Engineer: The target is a gamma-glutamylcyclotransferase family protein: MTSDLLFVYGTLMRGFDHPMAKLLAGNADFLAEAQCRGRLYLVKHYPGLVRSDDAADIVHGELFRLRARDAMLDEFDMYEACGEGFPPPTEYVREMLPVRLADGSISEAWTYLYNWPVTDLPRIASGRFLEH

The starting design is a 124-residue nanobody: QVQLQESGGGLVQAGGSLRLSCTTSGRTSSIYLSSWFRQAPGEEREFVGAITKKYGVTYYADSVKGRFTISRDNAKNTFYLQMNSLKTEDTAVYYCAAGPGGRPYPEPEKHDYWGQGTQVTVSS

Folding the sequences together gives this model.
């Protein structure tokens, strides 16, 4: 996969006073607010996204184009402790996910999906981490 | 195995500066996160800051932001803590620590390797 798009839905979004959010903002171009089909859970002070086929399950976030894609994804993979060098099952996995923009268009974007059980986690029913 | 060695601790007047170094040896290719912690007498270890290997992203505790800077020299397998505008409450044993990765956070348990500590004393 050669995509340079990243969808973020939590602490990496614009306006967070977080070093990784600042890294993203300084090394990527914000394209649009976007949404995906999924459910959002509160893991601790950060969210986890799980895929869903239910049309009622919407998660809201932001779409970025990465300037130095491979370097940026490597840093985010290390931050999320996923990918090569981390024993599975990792807490997050990076996968391509269809995201919808306001004009109805669909883009494929890299997304960090929560990969541990969510049975005991509170759901963020609004699908919006900033409103939880 | 990875071994960490702090140096540069000592006595300094409030308002002064001090630079700590942490030299790493052994299997340094497995280290992603390099961190500084400190411990004052009778207190738990407190996260001070960290730096990542590839992109050099830095993280700081709120109590030291704007005064402390972490940097890295990968050719020397050494990372540094530059401490400026020191206050008496900065007095502590300072430890360097290292780990394979994961979210940078104040938890000591996420660091596999630790130095023996170096005393920093800030006099008023």
């Amino acid at each position: 996969m050669t995509s340079d798009l990243l969808f973020v839905y939590g602490t990496l979004m614009r306006g967070f006073d977080h070093p990784m959010a600042k890294l993203l903002a300084g090394n990527a171009d914000f394209l649009a607010e976007a949404q995906c089909r999924g459910r959002l859970y509160l893991v601790k002070h950060y969210p986890g996204l799980v895929r869903s086929d239910d049309a009622a399950d919407i998660v809201h976030g932001e779409l970025f184009r990465l300037r130095a894609r491979d370097a940026m994804l490597d840093e985010f993979d290390m931050y999320e402790a996923c990918g090569e060098g981390f024993p599975p099952p990792t807490e997050y996995v990076r996968e391509m996910l269809p995201v919808r923009l306001a004009d109805g268009s669909i883009s494929e974007a890299w997304t960090y999906l929560y990969n541990w059980p969510v049975t005991d986690l509170p759901r963020i029913a609004s699908g919006r981490f900033l409103e939880h | 195995q990875v071994q960490l060695q702090e140096s540069g601790g000592g006595l300094v007047q409030a308002g002064g500066s001090l630079r700590l170094s942490c030299t790493t040896s052994g299997r340094t290719s497995s280290i992603y996160l390099s961190s500084w912690f400190r411990q004052a007498p009778g207190e738990e270890r407190e996260f001070v800051g960290a730096i990542t290997k590839k992109y050099g992203v830095t993280y700081y505790a709120d109590s030291v932001k704007g005064r402390f800077t972490i940097s890295r020299d990968n050719a020397k397998n050494t990372f540094y803590l530059q401490m400026n505008s020191l206050k008496t409450e900065d007095t502590a044993v300072y430890y360097c620590a290292a780990g394979p990765g994961g979210r940078p956070y104040p938890e000591p348990e996420k660091h596999d390797y630790w130095g023996q500590g170096t005393q920093v004393t800030v006099s008023s």

How does it sit on the target?

Analyst: The predictions give it no reliable placement. Every structure and binding outcome here is computed rather than measured. Numbering runs sequentially along each chain, not by an antibody scheme, and "the parent" means the best design so far.

Engineer: The first candidate is G101->Y in CDR3, where the glycine has no assignable contacts. Is it predicted to bind more strongly than the start?

Analyst: No, more weakly. It still has no settled pose, so contacts cannot explain the difference.

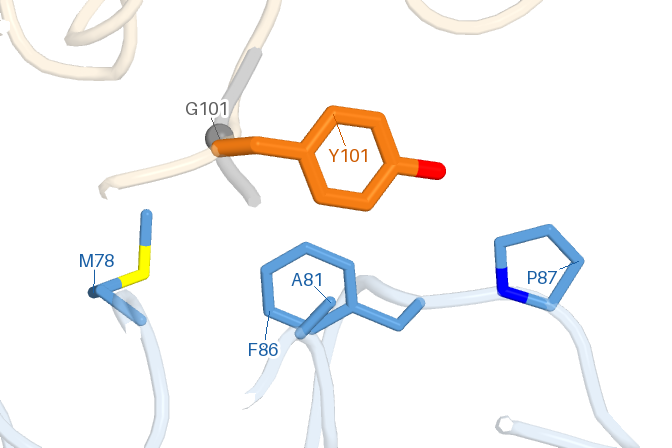
G101->Y is shown with the old side chain gray, the new one orange, and target M78, A81, F86 and P87 blue. These views use one predicted model apiece and draw its polar contacts as dashes; a bond that most other predictions lack is treated as absent in the text.

Engineer: Does P104->H, at another CDR3 position without defined contacts, weaken predicted binding?

Analyst: It makes it far stronger, in fact, and this becomes the parent. The nanobody now has a defined pose, with H104 hydrogen-bonding to E91 in a target loop. Histidine offers a donor that proline lacks, which probably helps, as may freeing the backbone from proline's ring.

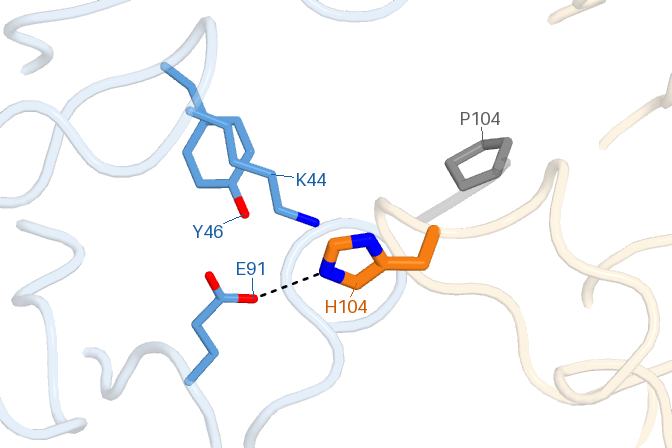
P104->H is shown near target K44, Y46 and E91, with the old binder laid onto the new pose.

Engineer: How should G99->A/D112->E rank against the parent? Neither CDR3 residue keeps a steady target contact.

Analyst: Above it in predicted binding, so both edits carry forward. Neither new residue holds a contact either. Elsewhere, binder G102 gains a backbone hydrogen bond with target Y79, and binder E107 a salt bridge with target K44. Binder K54 loses its salt bridge to target D74, and binder Y55 leaves target A71. CDR3 may be settling differently, but neither edit can be credited alone.

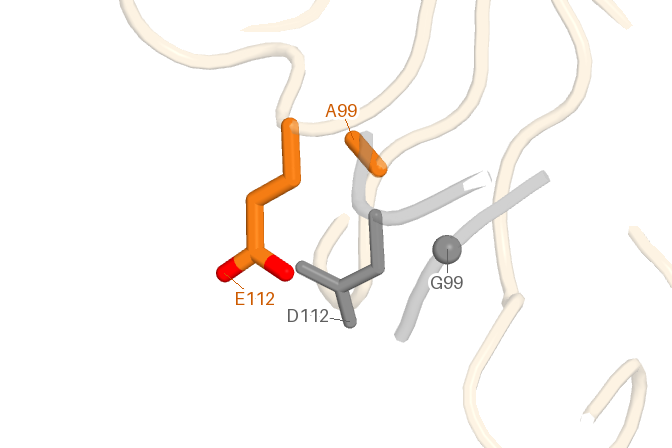
G99->A/D112->E is shown with no target residue near enough to draw.

Engineer: In CDR2, Y59 rests against target P19. Would you expect Y59->R to destabilise the complex?

Analyst: Yes, greatly. The candidate has no dependable pose. A flat aromatic ring probably suits that proline better than a flexible, charged side chain does.

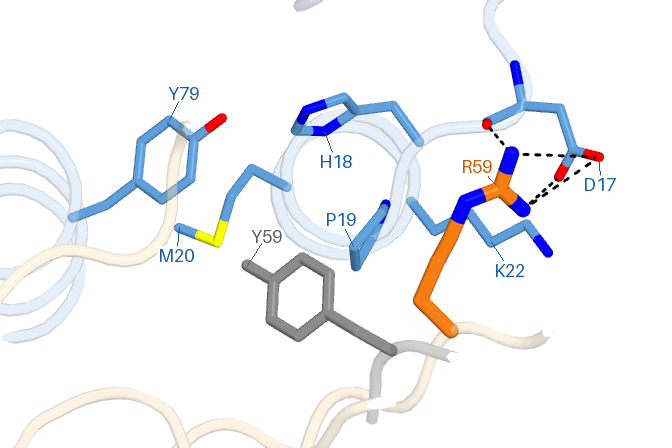
Y59->R is shown with target residues including H18, P19 and M20.

Engineer: Y55, also in CDR2, lies against the target's helical residues L23, M72 and E75. Classify the predicted effect of Y55->D on binding.

Analyst: Sharply decreased, and the placement becomes uncertain. Aspartate is probably too short and polar to cover the leucine and methionine, and it would bring negative charge toward E75.

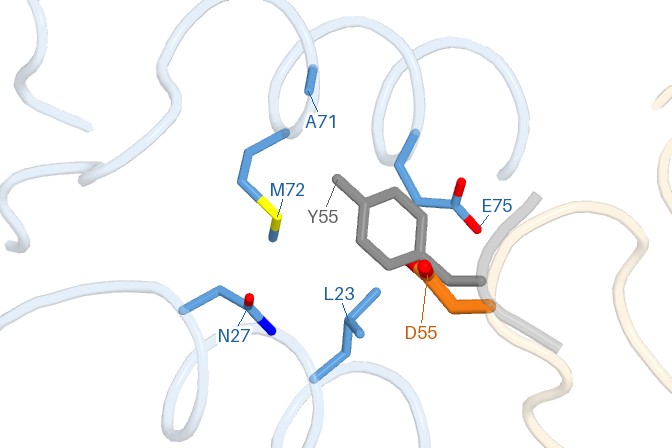
Y55->D is shown with target residues including L23, M72 and E75.

Engineer: In CDR1, Y32 hydrogen-bonds to target E75 and packs against E75 and M78. Is Y32->R a stronger binder in the predictions?

Analyst: No, far weaker. R32 keeps only the M78 contact. Binder T52, K54 and Y55 gain interactions with target M78, D74 and E75 respectively, but CDR3 loses G102's bond to target Y79, R103's packing against target Y92 and E107's bridge to target K44. Tyrosine's shape seems to matter more than a charge complementary to E75.

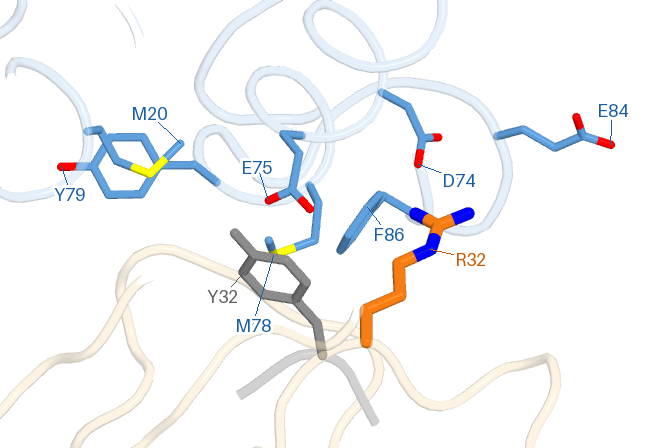
Y32->R is shown with target residues including D74, E75, M78 and Y79.

Engineer: Binder Y59 touches target P19, while binder G102 bonds backbone to backbone with target M78 and Y79. Does Y59->W/G102->T weaken predicted binding?

Analyst: Yes, by a lot. W59 spreads over target H18, P19, M20 and Y79. T102 keeps the M78 bond and packs against Y79, still hydrogen-bonding to its backbone but no longer through its own. A branched residue may disturb the close backbone pairing, though the tryptophan could also be responsible.

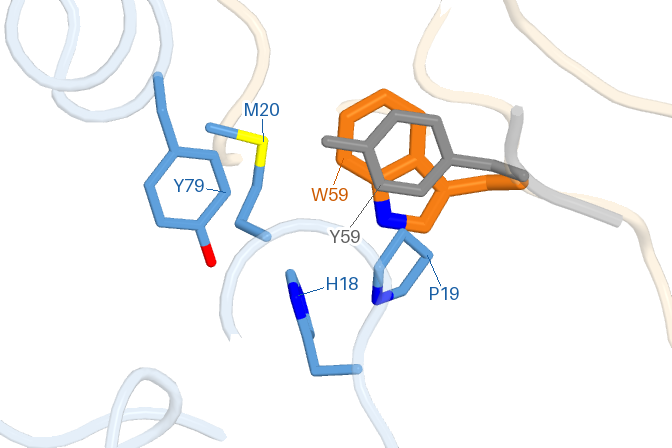
Y59->W is shown with target H18, P19, M20 and Y79.

Engineer: Where does K54->L/G102->Y rank? K54 in CDR2 only grazes target E75, and G102 has those backbone bonds.

Analyst: Far below the parent in predicted binding. L54 meets target D74 and E75, while Y102 lies over E75, M78 and Y79, keeping only the M78 backbone bond. Binder T52 gains a hydrogen bond to E75 and Y55 reaches target A71, but binder Y32 loses its hold on E75. The new ring may crowd Y32, and leucine may suit the acidic patch poorly; the effects cannot be separated.

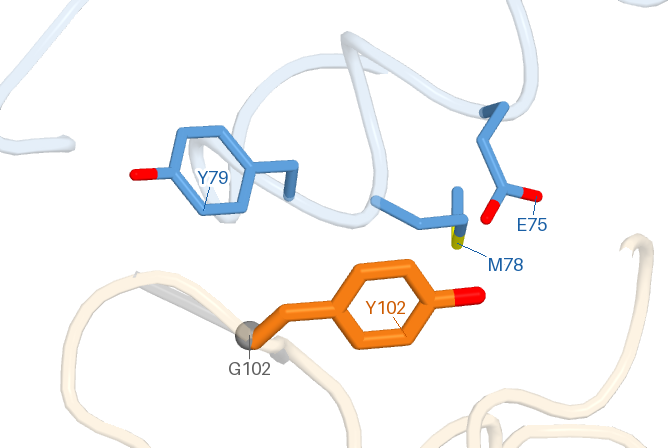
G102->Y is shown with target E75, M78 and Y79.

Engineer: T58 in CDR2 just brushes target P19. Is predicted binding increased, decreased or unchanged by T58->Y?

Analyst: Decreased. Tyrosine makes the same marginal contact, so the contacts do not explain the drop.

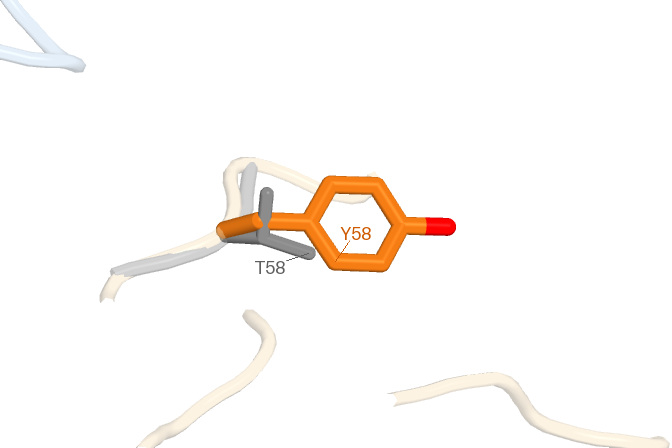
T58->Y is shown with no target residue within drawing range.

Engineer: Binder Y32 bonds to target E75 and lies against E75 and M78, while binder Y55 covers target L23, M72 and E75. Would you expect Y32->L/Y55->N to destabilise the complex?

Analyst: Yes, it is likely much less stable. The nanobody can no longer be placed reliably, so neither new residue has assignable contacts. The smaller side chains probably cover the target's helices less well, and leucine cannot hydrogen-bond to E75, but the loss cannot be pinned on either edit.

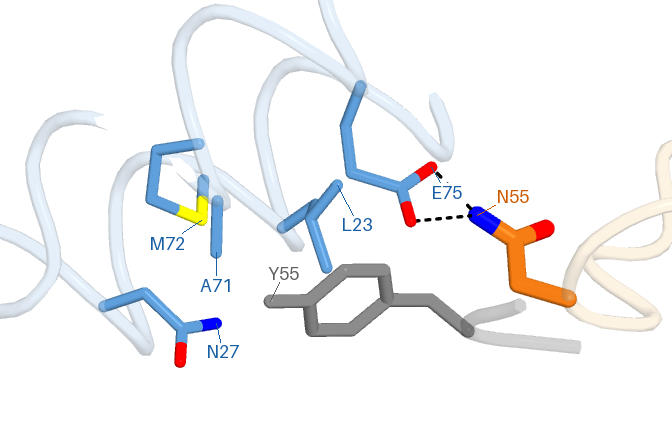
Y55->N is shown with target L23, N27, A71, M72 and E75.

Engineer: How does G102->A alone rank, given the glycine's backbone bonds to target M78 and Y79?

Analyst: Below the parent in predicted binding. Alanine keeps the Y79 bond and packs against that residue, but loses the M78 bond. Every replacement tried here gives up part of the backbone pairing, which suggests that glycine's small size or flexibility allows the fit.

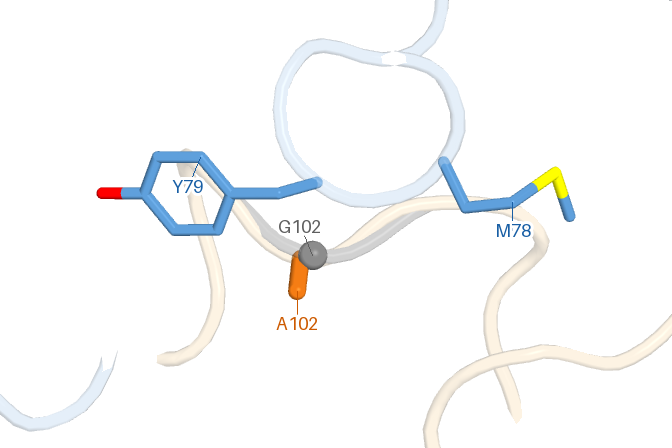
G102->A is shown with target M78 and Y79.

Engineer: Binder H104 hydrogen-bonds to target E91. Is H104->L predicted to bind more strongly than the parent?

Analyst: No, more weakly. Leucine cannot make that bond and only skims target H18 and Y79. Binder Y32 gains packing against Y79, while G102 loses its backbone bond to it. A side-chain donor at position 104 probably helps anchor CDR3.

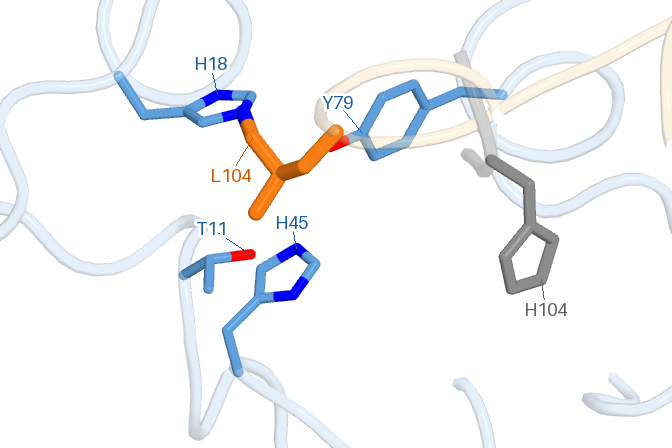
H104->L is shown near target T11, H18, H45 and Y79, with the old binder laid onto the new pose.

Engineer: H111 in CDR3 has no lasting target contact. Does H111->Y make a weaker binder in the predictions?

Analyst: No, a stronger one, and it becomes the parent. Y111 has no stable contact either, but binder P100 now packs against F86 in a target loop. The benefit may be indirect, through the shape of CDR3.

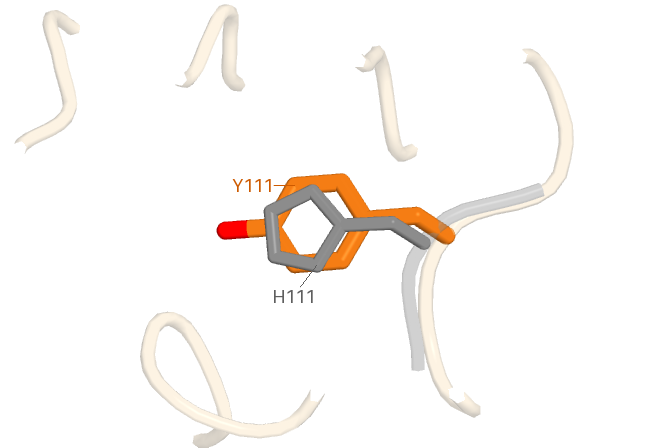
H111->Y is shown with no target residue close enough to appear.

Engineer: How does P100->Y rank, replacing that proline against target F86?

Analyst: Below the parent in predicted binding. Tyrosine makes only glancing contact with target M78 and F86. Proline's compact ring probably fits better and may also steady the loop.

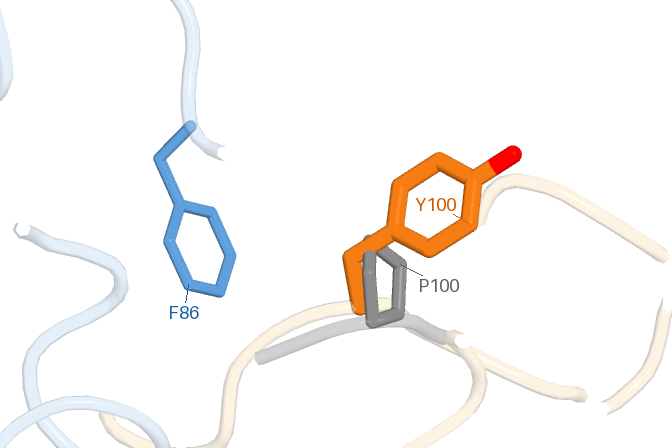
P100->Y is shown with target F86.

Engineer: Classify the predicted effect on binding of H104->Y, where the histidine bonds to target E91.

Analyst: Essentially unchanged, so the parent keeps histidine. Tyrosine also hydrogen-bonds to E91, although binder R103 loses its packing against target Y79. This fits a preference for a donor, which histidine and tyrosine supply and proline and leucine side chains do not.

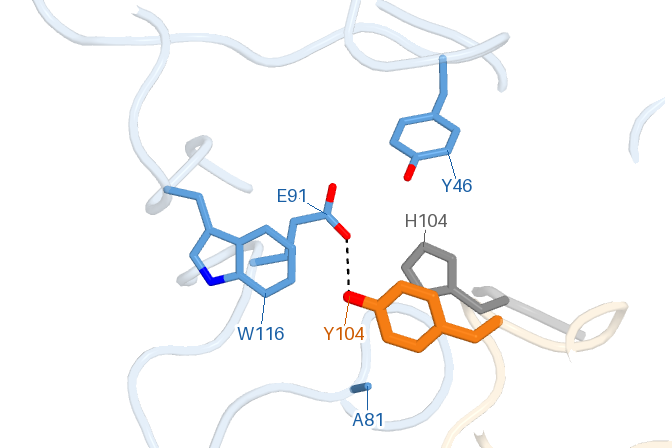
H104->Y is shown with target Y46, A81, E91 and W116.

Engineer: Binder Y32 bonds to target E75 and packs against E75, M78 and Y79, while binder E107 pairs with target K44. Would you expect Y32->D/E107->K to destabilise the complex?

Analyst: Yes, severely. D32 retains only M78, and K107 puts a positive charge beside K44. Binder G102 loses its Y79 bond, although K54 and Y55 regain target D74 and A71. Lost aromatic packing and charge repulsion are both plausible causes, and their shares are unknown.

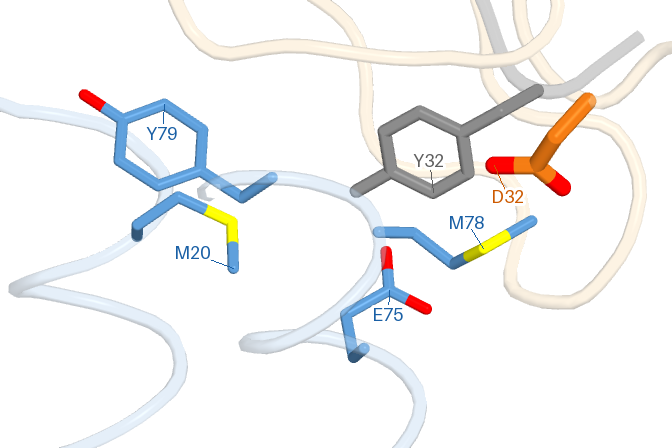
Y32->D is shown with target M20, E75, M78 and Y79.

Engineer: Which design ranks best overall?

Analyst: The one carrying G99->A/P104->H/H111->Y/D112->E, with a confidently modelled interface and far better predicted binding than the start: QVQLQESGGGLVQAGGSLRLSCTTSGRTSSIYLSSWFRQAPGEEREFVGAITKKYGVTYYADSVKGRFTISRDNAKNTFYLQMNSLKTEDTAVYYCAAAPGGRHYPEPEKYEYWGQGTQVTVSS

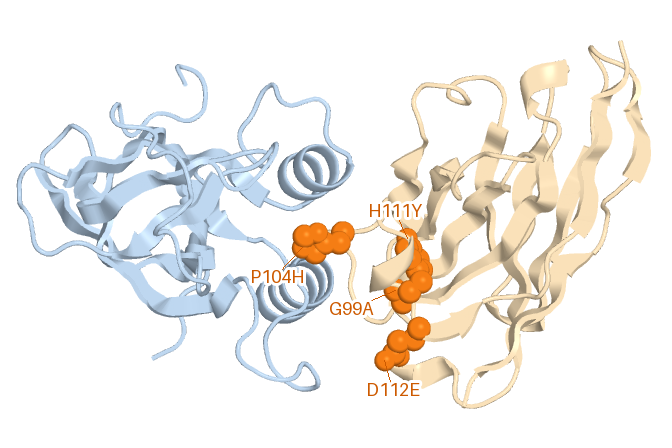
The final complex is shown with the target pale blue, the binder pale orange, and side chains that differ from the start as orange spheres.

Engineer: What does this target want from a binder?

Analyst: The predictions favor aromatic and hydrophobic side chains against its helices. Binder Y32 covers target E75, M78 and Y79 and hydrogen-bonds to E75. In CDR2, Y55 covers target L23, M72 and E75, V57 meets P19, M20 and L23, and Y59 rests on P19.

In CDR3, they favor proline at 100 against target F86, glycine at 102 for backbone pairing, a donor such as histidine or tyrosine at 104 for target E91, and probably an acid at 107 for target K44. Binder R103 packs against target Y46, Y79 and Y92, bonds to Y79's backbone and forms a salt bridge with E80, though no candidate tests it or V57. Tyrosine at 111 and the A99/E112 pair appear to help indirectly.

The predictions argue against replacing the binder's interface tyrosines with charged or smaller residues, adding a side chain at 102, or putting tyrosine at 58 or 100. Positive charge facing target K44 also looks unfavorable.